Side-chain edits in a minibinder against an AMMECR1 domain-containing protein

The starting design is a 67-residue minibinder that sets its first helix, two strands and several loops against the target, a eukaryotic AMMECR1 domain-containing protein. All structures and binding outcomes here are computational estimates, and none has been measured.

Target sequence: MDSQNQLDLKILAAFCFNTLIAKLDKKELPNYPDGLEDPKYPIFVTWTKGPESDLRGCIGTFQGQRLSKILGQYSLISALQDDRFDPISKAEVPELQVGVSLLVNFTSIQDPLAWEVGKHGIEISFEKNGRPYNGTFLPEVAPEQGWDQRETLEYLVRKAGYSKGFESVRDSMRAKTYESLKVKMSFDEYVKFKGL

Starting binder: MLTVDELIEKARRENPHAQLIVFAVKKKGKWYLAINVLDGSFKKYKQEITEEEAKEFKRKYPFYFFR

Folding the sequences together gives this model.
């Protein structure tokens, strides 16, 4: 990844901090940065807190939309409206890190087992008795759980709501891999970046 | 009032093309099952559940958030 792509990603992360800080200060929300490319991506925005980067909020969408439309929105939703956590307070901001994940490189695969744990998210879909089933695990899930490809697909079929196991639907399912293009930024890094 | 599995299945049926965040959390001494729809609508489902139901959820769905 070249240095311009990394600079662009840092701008996205800084925008998330700008948006959250403006909201917590009860100020007008910033506009998406002028001159920055505005592609459509599925995204997740993650807030972590403290020296161990404990999860503090993470919401996203698998529907690709222009970043100018959704990045600020999801930066706030992940911080303030993730019901697994209390809303992030202004006092917490110096302890935060933000992660922006762009979901990229969606690729159909023939064998649902032919993907790389730790690199790929895996998405499946199948139909049984006229009913659609679908599910996905983000790239981080399988390695965090200690799952191989088969274990991941067994759980994924269950997550999709189907009770009779991966092998029973393996021949009829469609599978795709995807990847996360990520940037992380601590508050300390944000302050340095903003001063540029 | 729905069982844990019935609420999850209702959310799947009503949102067949969306991914769901499904989780169980304890707040102020009470357990809740909650579902957030990841399709930009921000649709949510929430229901109080018993402690026994929460334990079964954790056992059956180890890949969902439980806290």
């Amino acid at each position: 990844m070249d240095s311009q792509n990394q600079l662009d990603l840092k701008i996205l992360a800084a925008f998330c901090f700008n948006t959250l800080i403006a909201k917590l200060d009860k100020k007008e929300l910033p506009n998406y940065p002028d001159g920055l490319e505005d592609p459509k991506y599925p995204i997740f925005v993650t807030w972590t807190k403290g020296p161990e980067s404990d999860l503090r909020g993470c919401i996203g969408t698998f529907q690709g939309q222009r970043l100018s439309k959704i990045l600020g929105q999801y930066s706030l939703i992940s911080a303030l409206q993730d019901d697994r956590f209390d809303p992030i307070s202004k006092a917490e901001v110096p302890e935060l890190q933000v992660g922006v994940s762009l979901l990229v490189n969606f690729t159909s695969i023939q064998d649902p087992l032919a993907w790389e744990v730790g690199k790929h998210g895996i998405e499946i879909s199948f139909e049984k008795n006229g009913r659609p089933y679908n599910g996905t695990f983000l790239p981080e899930v399988a390695p965090e759980q200690g799952w191989d490809q088969r274990e991941t697909l067994e759980y994924l079929v269950r997550k999709a709501g189907y009770s009779k196991g991966f092998e029973s639907v393996r021949d009829s399912m469609r599978a795709k891999t995807y990847e996360s293009l990520k940037v992380k930024m601590s508050f300390d890094e944000y302050v340095k970046f903003k001063g540029l | 009032m729905l069982t844990v599995d019935e609420l999850i299945e209702k959310a799947r049926r009503e949102n067949p093309h969306a991914q769901l965040i499904v989780f169980a959390v304890k707040k102020k001494g009470k357990w809740y099952l909650a579902i957030n729809v990841l399709d930009g609508s921000f649709k949510k489902y929430k229901q109080e559940i018993t402690e026994e139901e929460a334990k079964e959820f954790k056992r059956k769905y180890p890949f969902y958030f439980f806290r």

Binder E9 and K44 form salt bridges with target R131 and D83, while binder Q19 hydrogen-bonds to target N134. Among the binder's aromatic rings, F23 rests on target D83 and R84, F42 on target Q73, Y74 and I77, and F63 on target F137, Y155, R158 and K159. Each round edits the baseline, meaning the best binder so far, and is compared with it.

Round 1. What does F23S+A34I do in the binder's first two strands? Result: predicted binding is about the same, and the baseline stays. F23 lies against target D83 and R84, whereas the small serine only grazes R84. Isoleucine at 34 reaches target D83, where alanine has no steady contact, so one edit may offset the other.

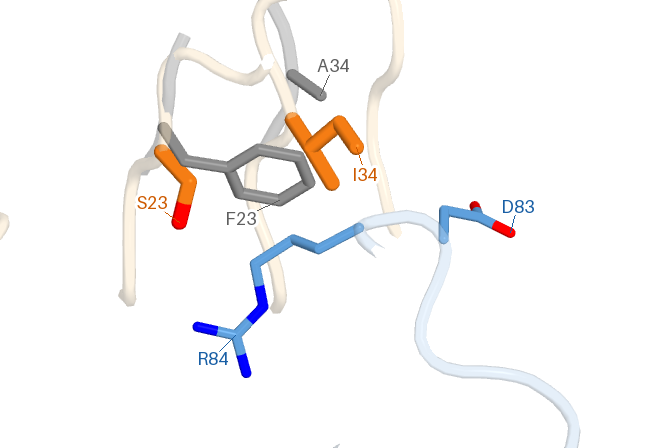
F23S+A34I beside target D83 and R84, with old side chains gray, new ones orange and target residues blue. In every panel, a dashed line is a polar contact in that particular model; the text follows the consensus of the predictions, so the two can differ.

Round 2. And F23S by itself? Result: this variant is expected to be a weaker binder. Serine touches target R84 but not D83, and binder F65 leaves target R84 and F85. Since F65 also withdraws in round 1, the comparison suggests that I34 compensates there, perhaps by covering target D83.

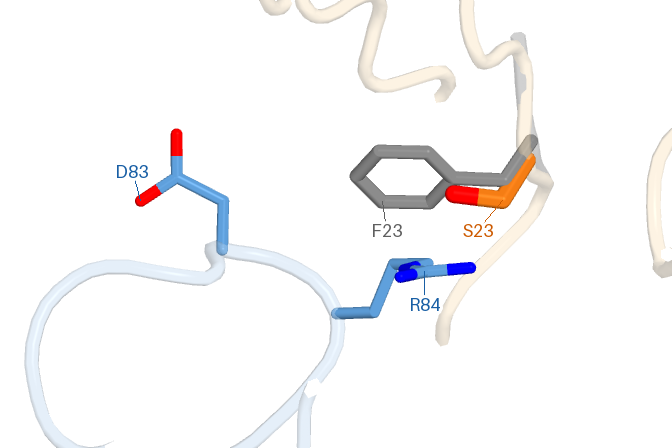
F23S near target D83 and R84.

Round 3. How does R12M+F65Y fare, in the first helix and the last loop? Result: the predicted effect is neutral. Methionine keeps arginine's contact with target A160 and G161 but loses its hydrogen bond to the K159 backbone. Tyrosine adds target L55 to the ring's existing partners, R84 and F85. Neither edit is kept.

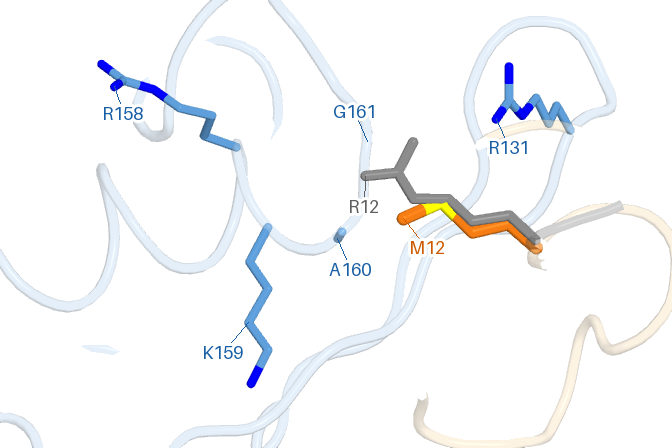
R12M near target K159, A160 and G161.

Round 4. What follows from E9D+F63R, a shorter acid and a charge in place of a ring? Result: the pair is predicted to diminish binding. Aspartate preserves the salt bridge to target R131, but arginine leaves target F137, Y155, R158 and K159 for Q145 and W147. The lost aromatic packing is the likelier cause, though neither edit is tested alone.

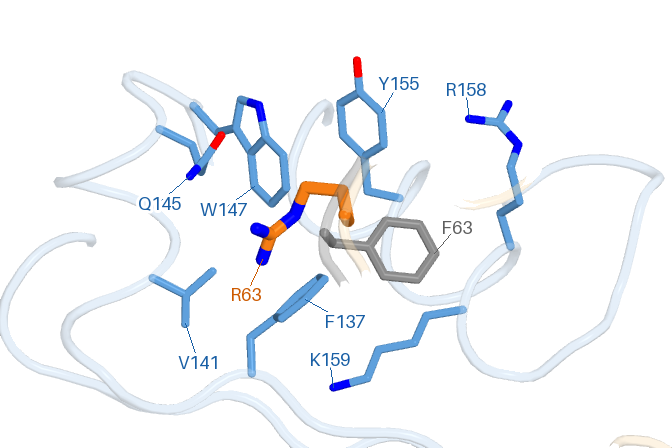
F63R among target F137, Q145, W147, Y155, R158 and K159.

Round 5. Does K10E+L38S change anything? Result: by the model, binding is about as likely as before, so the baseline stands. Binder position 10, in the first helix, has no lasting target contact with either charge. At loop position 38, leucine's packing against target F44 gives way to a serine hydrogen bond with the target G60 backbone, possibly an even exchange.

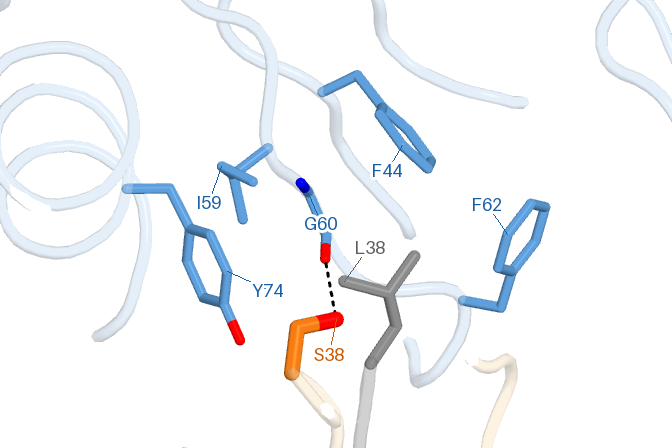
L38S beside target F44 and G60.

Round 6. What about the bulky aromatics of R12F+Y64W? Result: predicted binding holds level, and neither edit is adopted. Phenylalanine keeps target A160 but gives up G161 and the bond to the K159 backbone. Tryptophan lies on target K159 as tyrosine does. Elsewhere, binder Q19 loses its hydrogen bond to target N134 while binder N36 gains one to target D83, which may balance out.

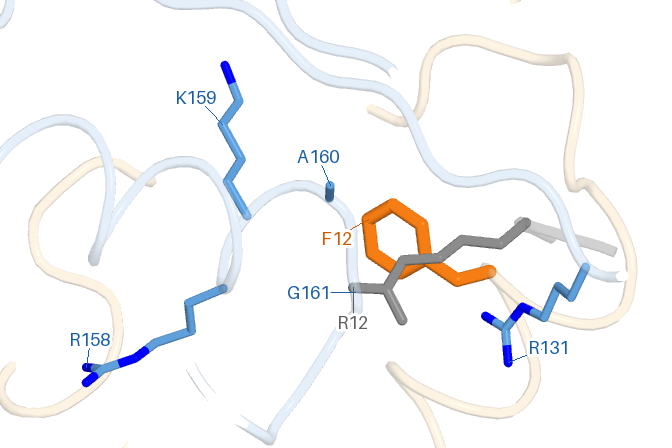
R12F next to target K159, A160 and G161.

Round 7. Where does F23K+L38V lead? Result: the predicted effect is strongly negative. The binder cannot be placed reliably, so there are no new contacts to read. Lysine would bring positive charge near target R84, and the shorter valine might fall short of target F44, but both explanations are conjecture.

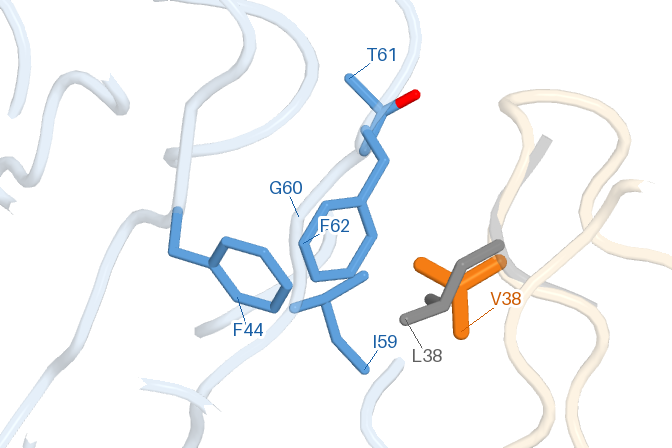
L38V laid onto the baseline's pose, near target F44, G60 and F62.

Round 8. Suppose we place two serines, R12S+L38S? Result: this variant is far less likely to bind, by the model. The binder shifts, and S12 only brushes target A160, without arginine's bond to the K159 backbone. Binder S38 trades target F44 for hydrogen bonds to Y74 and the G60 backbone. Round 5 tolerates L38S and rounds 3 and 6 tolerate large residues at 12, so suspicion falls on lost bulk at 12, or on the combination.

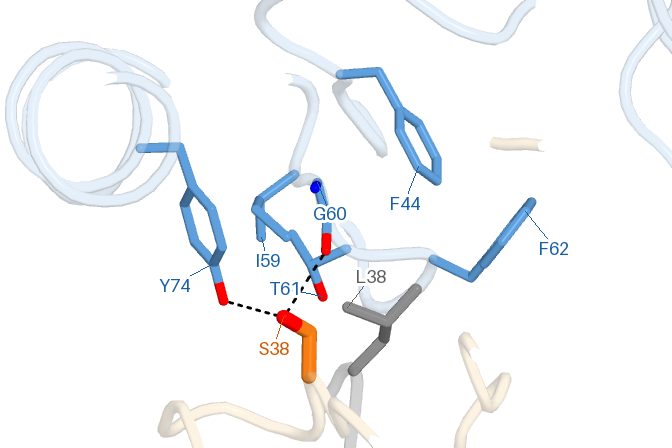
L38S among target F44, G60, T61 and Y74.

Round 9. How does the complex respond to F23M+F42Y? Result: a weaker binder is expected. Tyrosine retains the ring's packing on target Q73, Y74 and I77 and adds a hydrogen bond to Q73. Methionine keeps target R84 but lets go of D83, and binder F65 withdraws again. The resemblance to round 2 points tentatively to position 23.

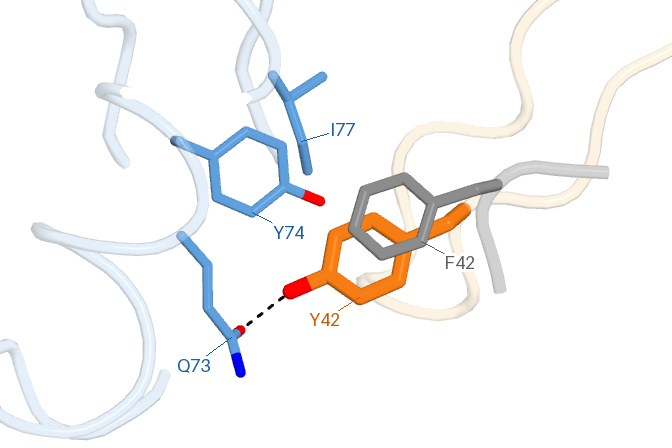
F42Y against target Q73, Y74 and I77.

Round 10. What happens with I21Q+F23S, both in the first strand? Result: the pair is predicted to boost binding and becomes the baseline. Isoleucine only skims target C58, I59 and R84, whereas glutamine's amide hydrogen-bonds to the C58 backbone. Serine again keeps target R84 without D83, and binder K27 now engages target F85. Because F23S alone is unfavorable, the credit goes to I21Q in this setting, plausibly for satisfying an exposed backbone group.

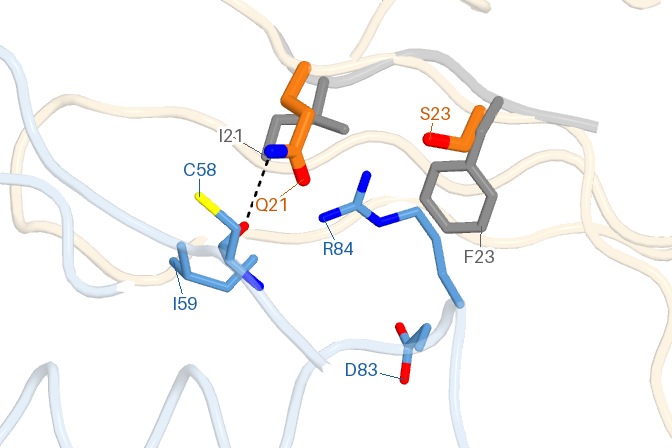
I21Q+F23S with target C58, I59, D83 and R84.

Round 11. What does K44H+F66Y do to this baseline? Result: little changes in predicted binding, and the edits are set aside. In the third strand, histidine loses lysine's salt bridge to target D83 and its bond to the Q81 backbone. In the last loop, tyrosine keeps target Q145 and W147, adds F137 and V141, and hydrogen-bonds to Q145. The loss and gain may cancel.

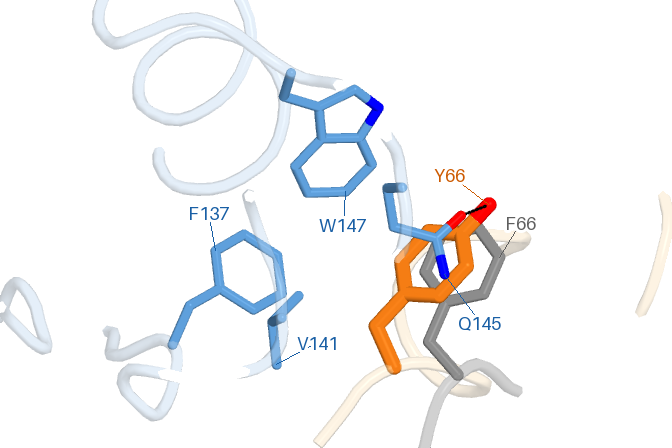
F66Y among target F137, V141, Q145 and W147.

Round 12. How does Q19I, a nonpolar swap in a loop, turn out? Result: the model makes binding less likely. Isoleucine still contacts target F62, G135 and T136 and adds N134, but its side chain cannot make glutamine's hydrogen bond to the T136 backbone. Extra packing seems a poor substitute for a polar partner here.

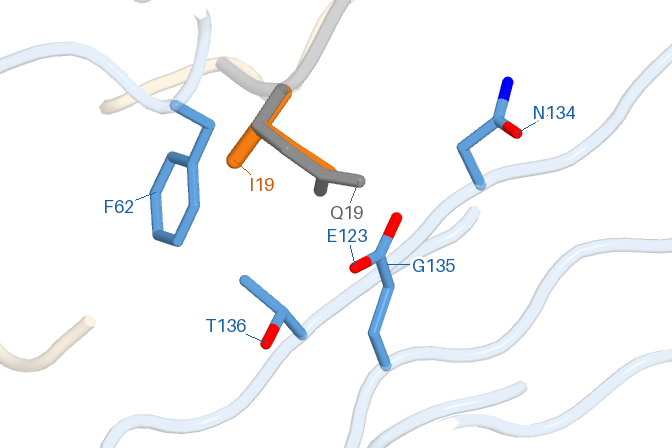
Q19I beside target F62, N134, G135 and T136.

Round 13. What if two loop residues shrink, as in L38T+F42V? Result: the predicted effect is negative. Binder L38 nestles against target F44 and F62 and shares a backbone hydrogen bond with F62, while threonine hardly reaches G60 and F62. Valine keeps target I77 but loses Y74. These aromatic surfaces probably favor larger partners, though the cost cannot be divided between the edits.

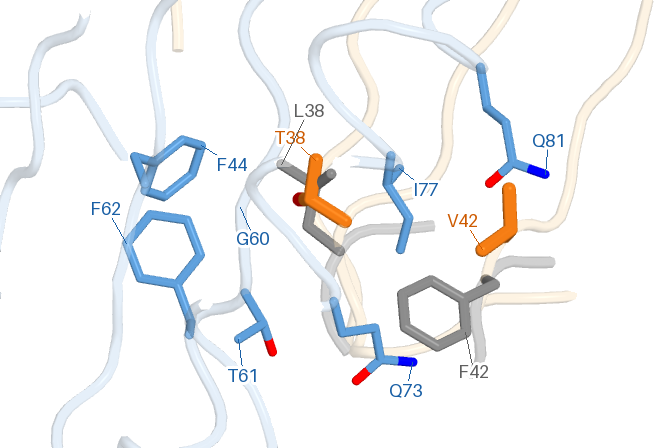
L38T+F42V near target F44, G60, F62 and I77.

Round 14. And F63D+R67V, near the end of the chain? Result: this is expected to be a much weaker binder. No dependable arrangement of the complex emerges. In the baseline, F63 sits on target F137, R158 and K159, whereas binder R67 makes only glancing contacts. Together with round 4, this suggests that charge replaces the ring at 63 poorly, although R67V may contribute.

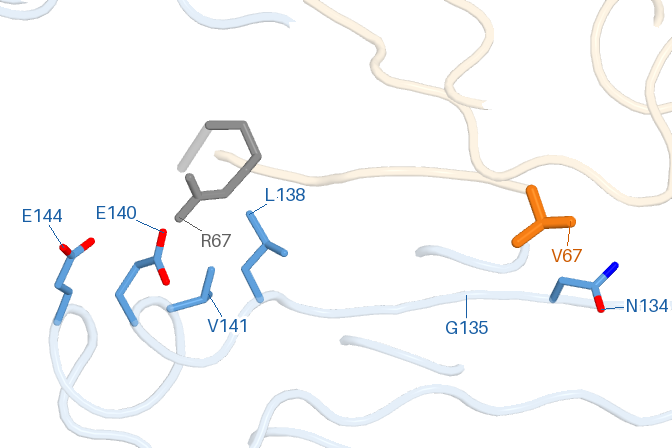
R67V laid onto the baseline's pose, near target L138, E140, V141 and E144.

Round 15. What does adding a hydroxyl with F63Y do? Result: the prediction is essentially unchanged, and phenylalanine stays. Tyrosine covers the same target residues, F137, R158 and K159, and its hydroxyl gains no hydrogen bond to the target. This fits the idea that the ring is what matters.

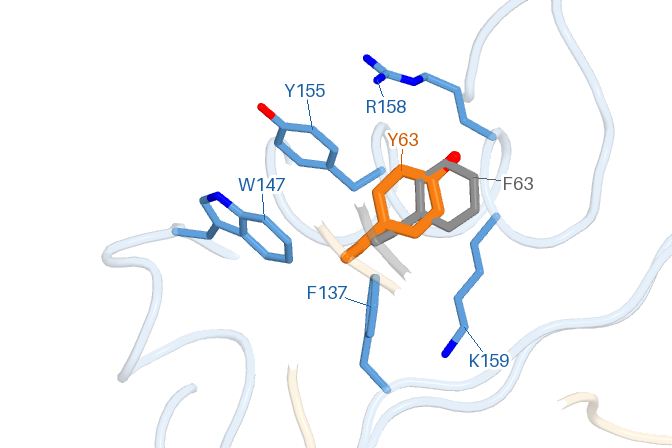
F63Y against target F137, R158 and K159.

Round 16. Which way does K27I+D39Y go? Result: it is predicted to diminish binding. In the first strand, lysine hydrogen-bonds to the backbone of target D83 and F85, while isoleucine scarcely meets D83 and R84. At loop position 39, tyrosine leans on target F62 and Q63, where aspartate only grazes T61 and Q63. Binder G40 also switches its backbone bond from target T61 to Q63, so either site could be responsible.

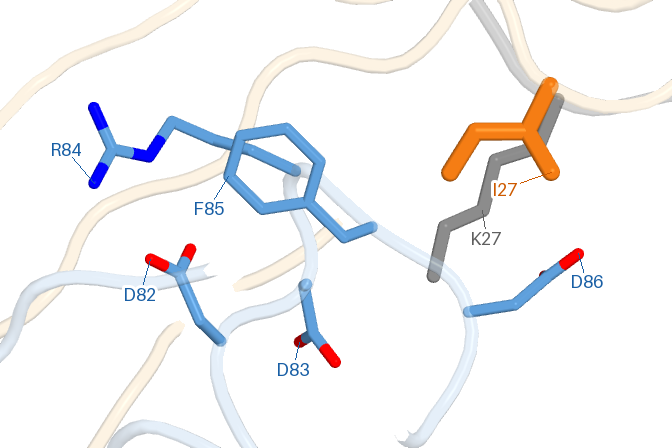
K27I beside target D83, R84 and F85.

Round 17. How about K27L+A34I, in the first two strands? Result: the predicted effect is positive, and both edits join the baseline. Leucine also gives up lysine's hydrogen bonds, but it settles against target R84. Isoleucine at 34 turns alanine's faint touch on target D83 into packing on D83 and R84. Both may cover the carbon portions of these charged side chains. Rounds 1 and 2 support a role for A34I, while leucine's share is unknown.

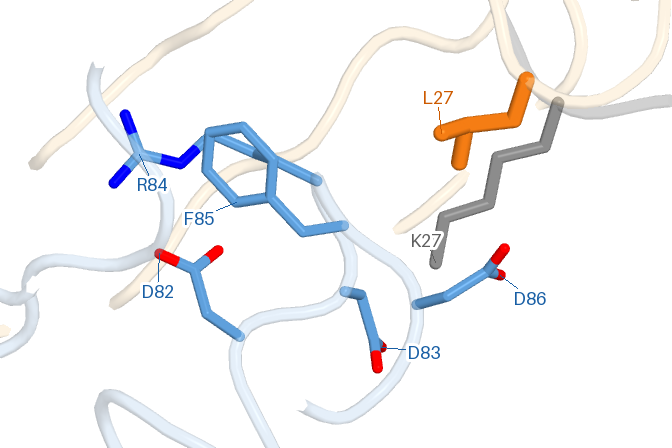
K27L beside target D83, R84 and F85.

Round 18. What comes of F65N, an amide for a ring in the last loop? Result: the variant is expected to be a stronger binder and becomes the baseline. By now F65 has no steady target contact, and asparagine only brushes target R84. Binder F63 regains target R158 and loses W147. Removing an idle hydrophobic ring may help, but the contacts do not clearly explain the gain.

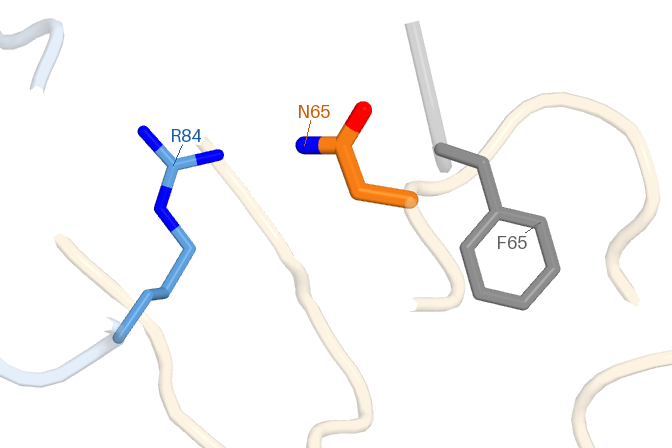
F65N near target R84.

The best design overall carries I21Q+F23S+K27L+A34I+F65N. It is predicted to be a far stronger binder than the start, and its interface is modelled with confidence.

Final binder: MLTVDELIEKARRENPHAQLQVSAVKLKGKWYLIINVLDGSFKKYKQEITEEEAKEFKRKYPFYNFR

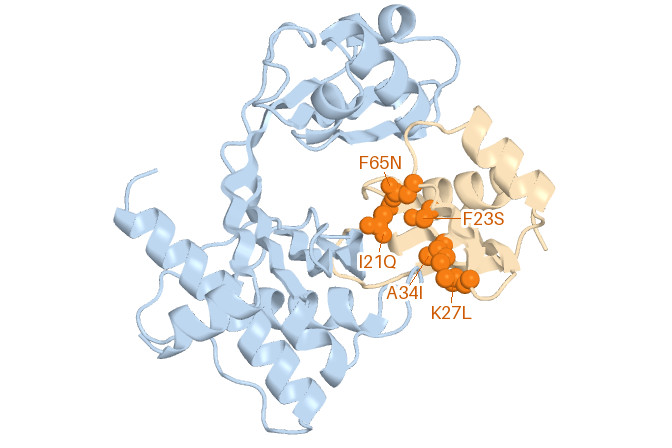
The whole final complex, with the target pale blue, the binder pale orange and side chains that differ from the start as orange spheres.

What, then, does this target want from a binder? The predictions favor polar partners for its backbone, with glutamines at binder 19 and 21 bonding to target T136 and C58. They favor aromatic rings at binder 42, against target Y74 and I77, and at binder 63, against target F137, Y155, R158 and K159. Leucine at binder 38 suits target F44 and F62, although serine is tolerated in one pairing. Around target D83 and R84, the favored arrangement has nonpolar binder V25 and I34, with serine at 23. Binder position 12 appears to need bulk more than charge. Binder E9 and K44 keep their salt bridges, though neither bridge is shown to be essential.

The predictions argue against isoleucine at binder 19 and against replacing binder F23 without a compensating edit. With less certainty, since these edits come in pairs, they also disfavor charge at binder 23 or 63, and shrinking 38 together with 12 or 42.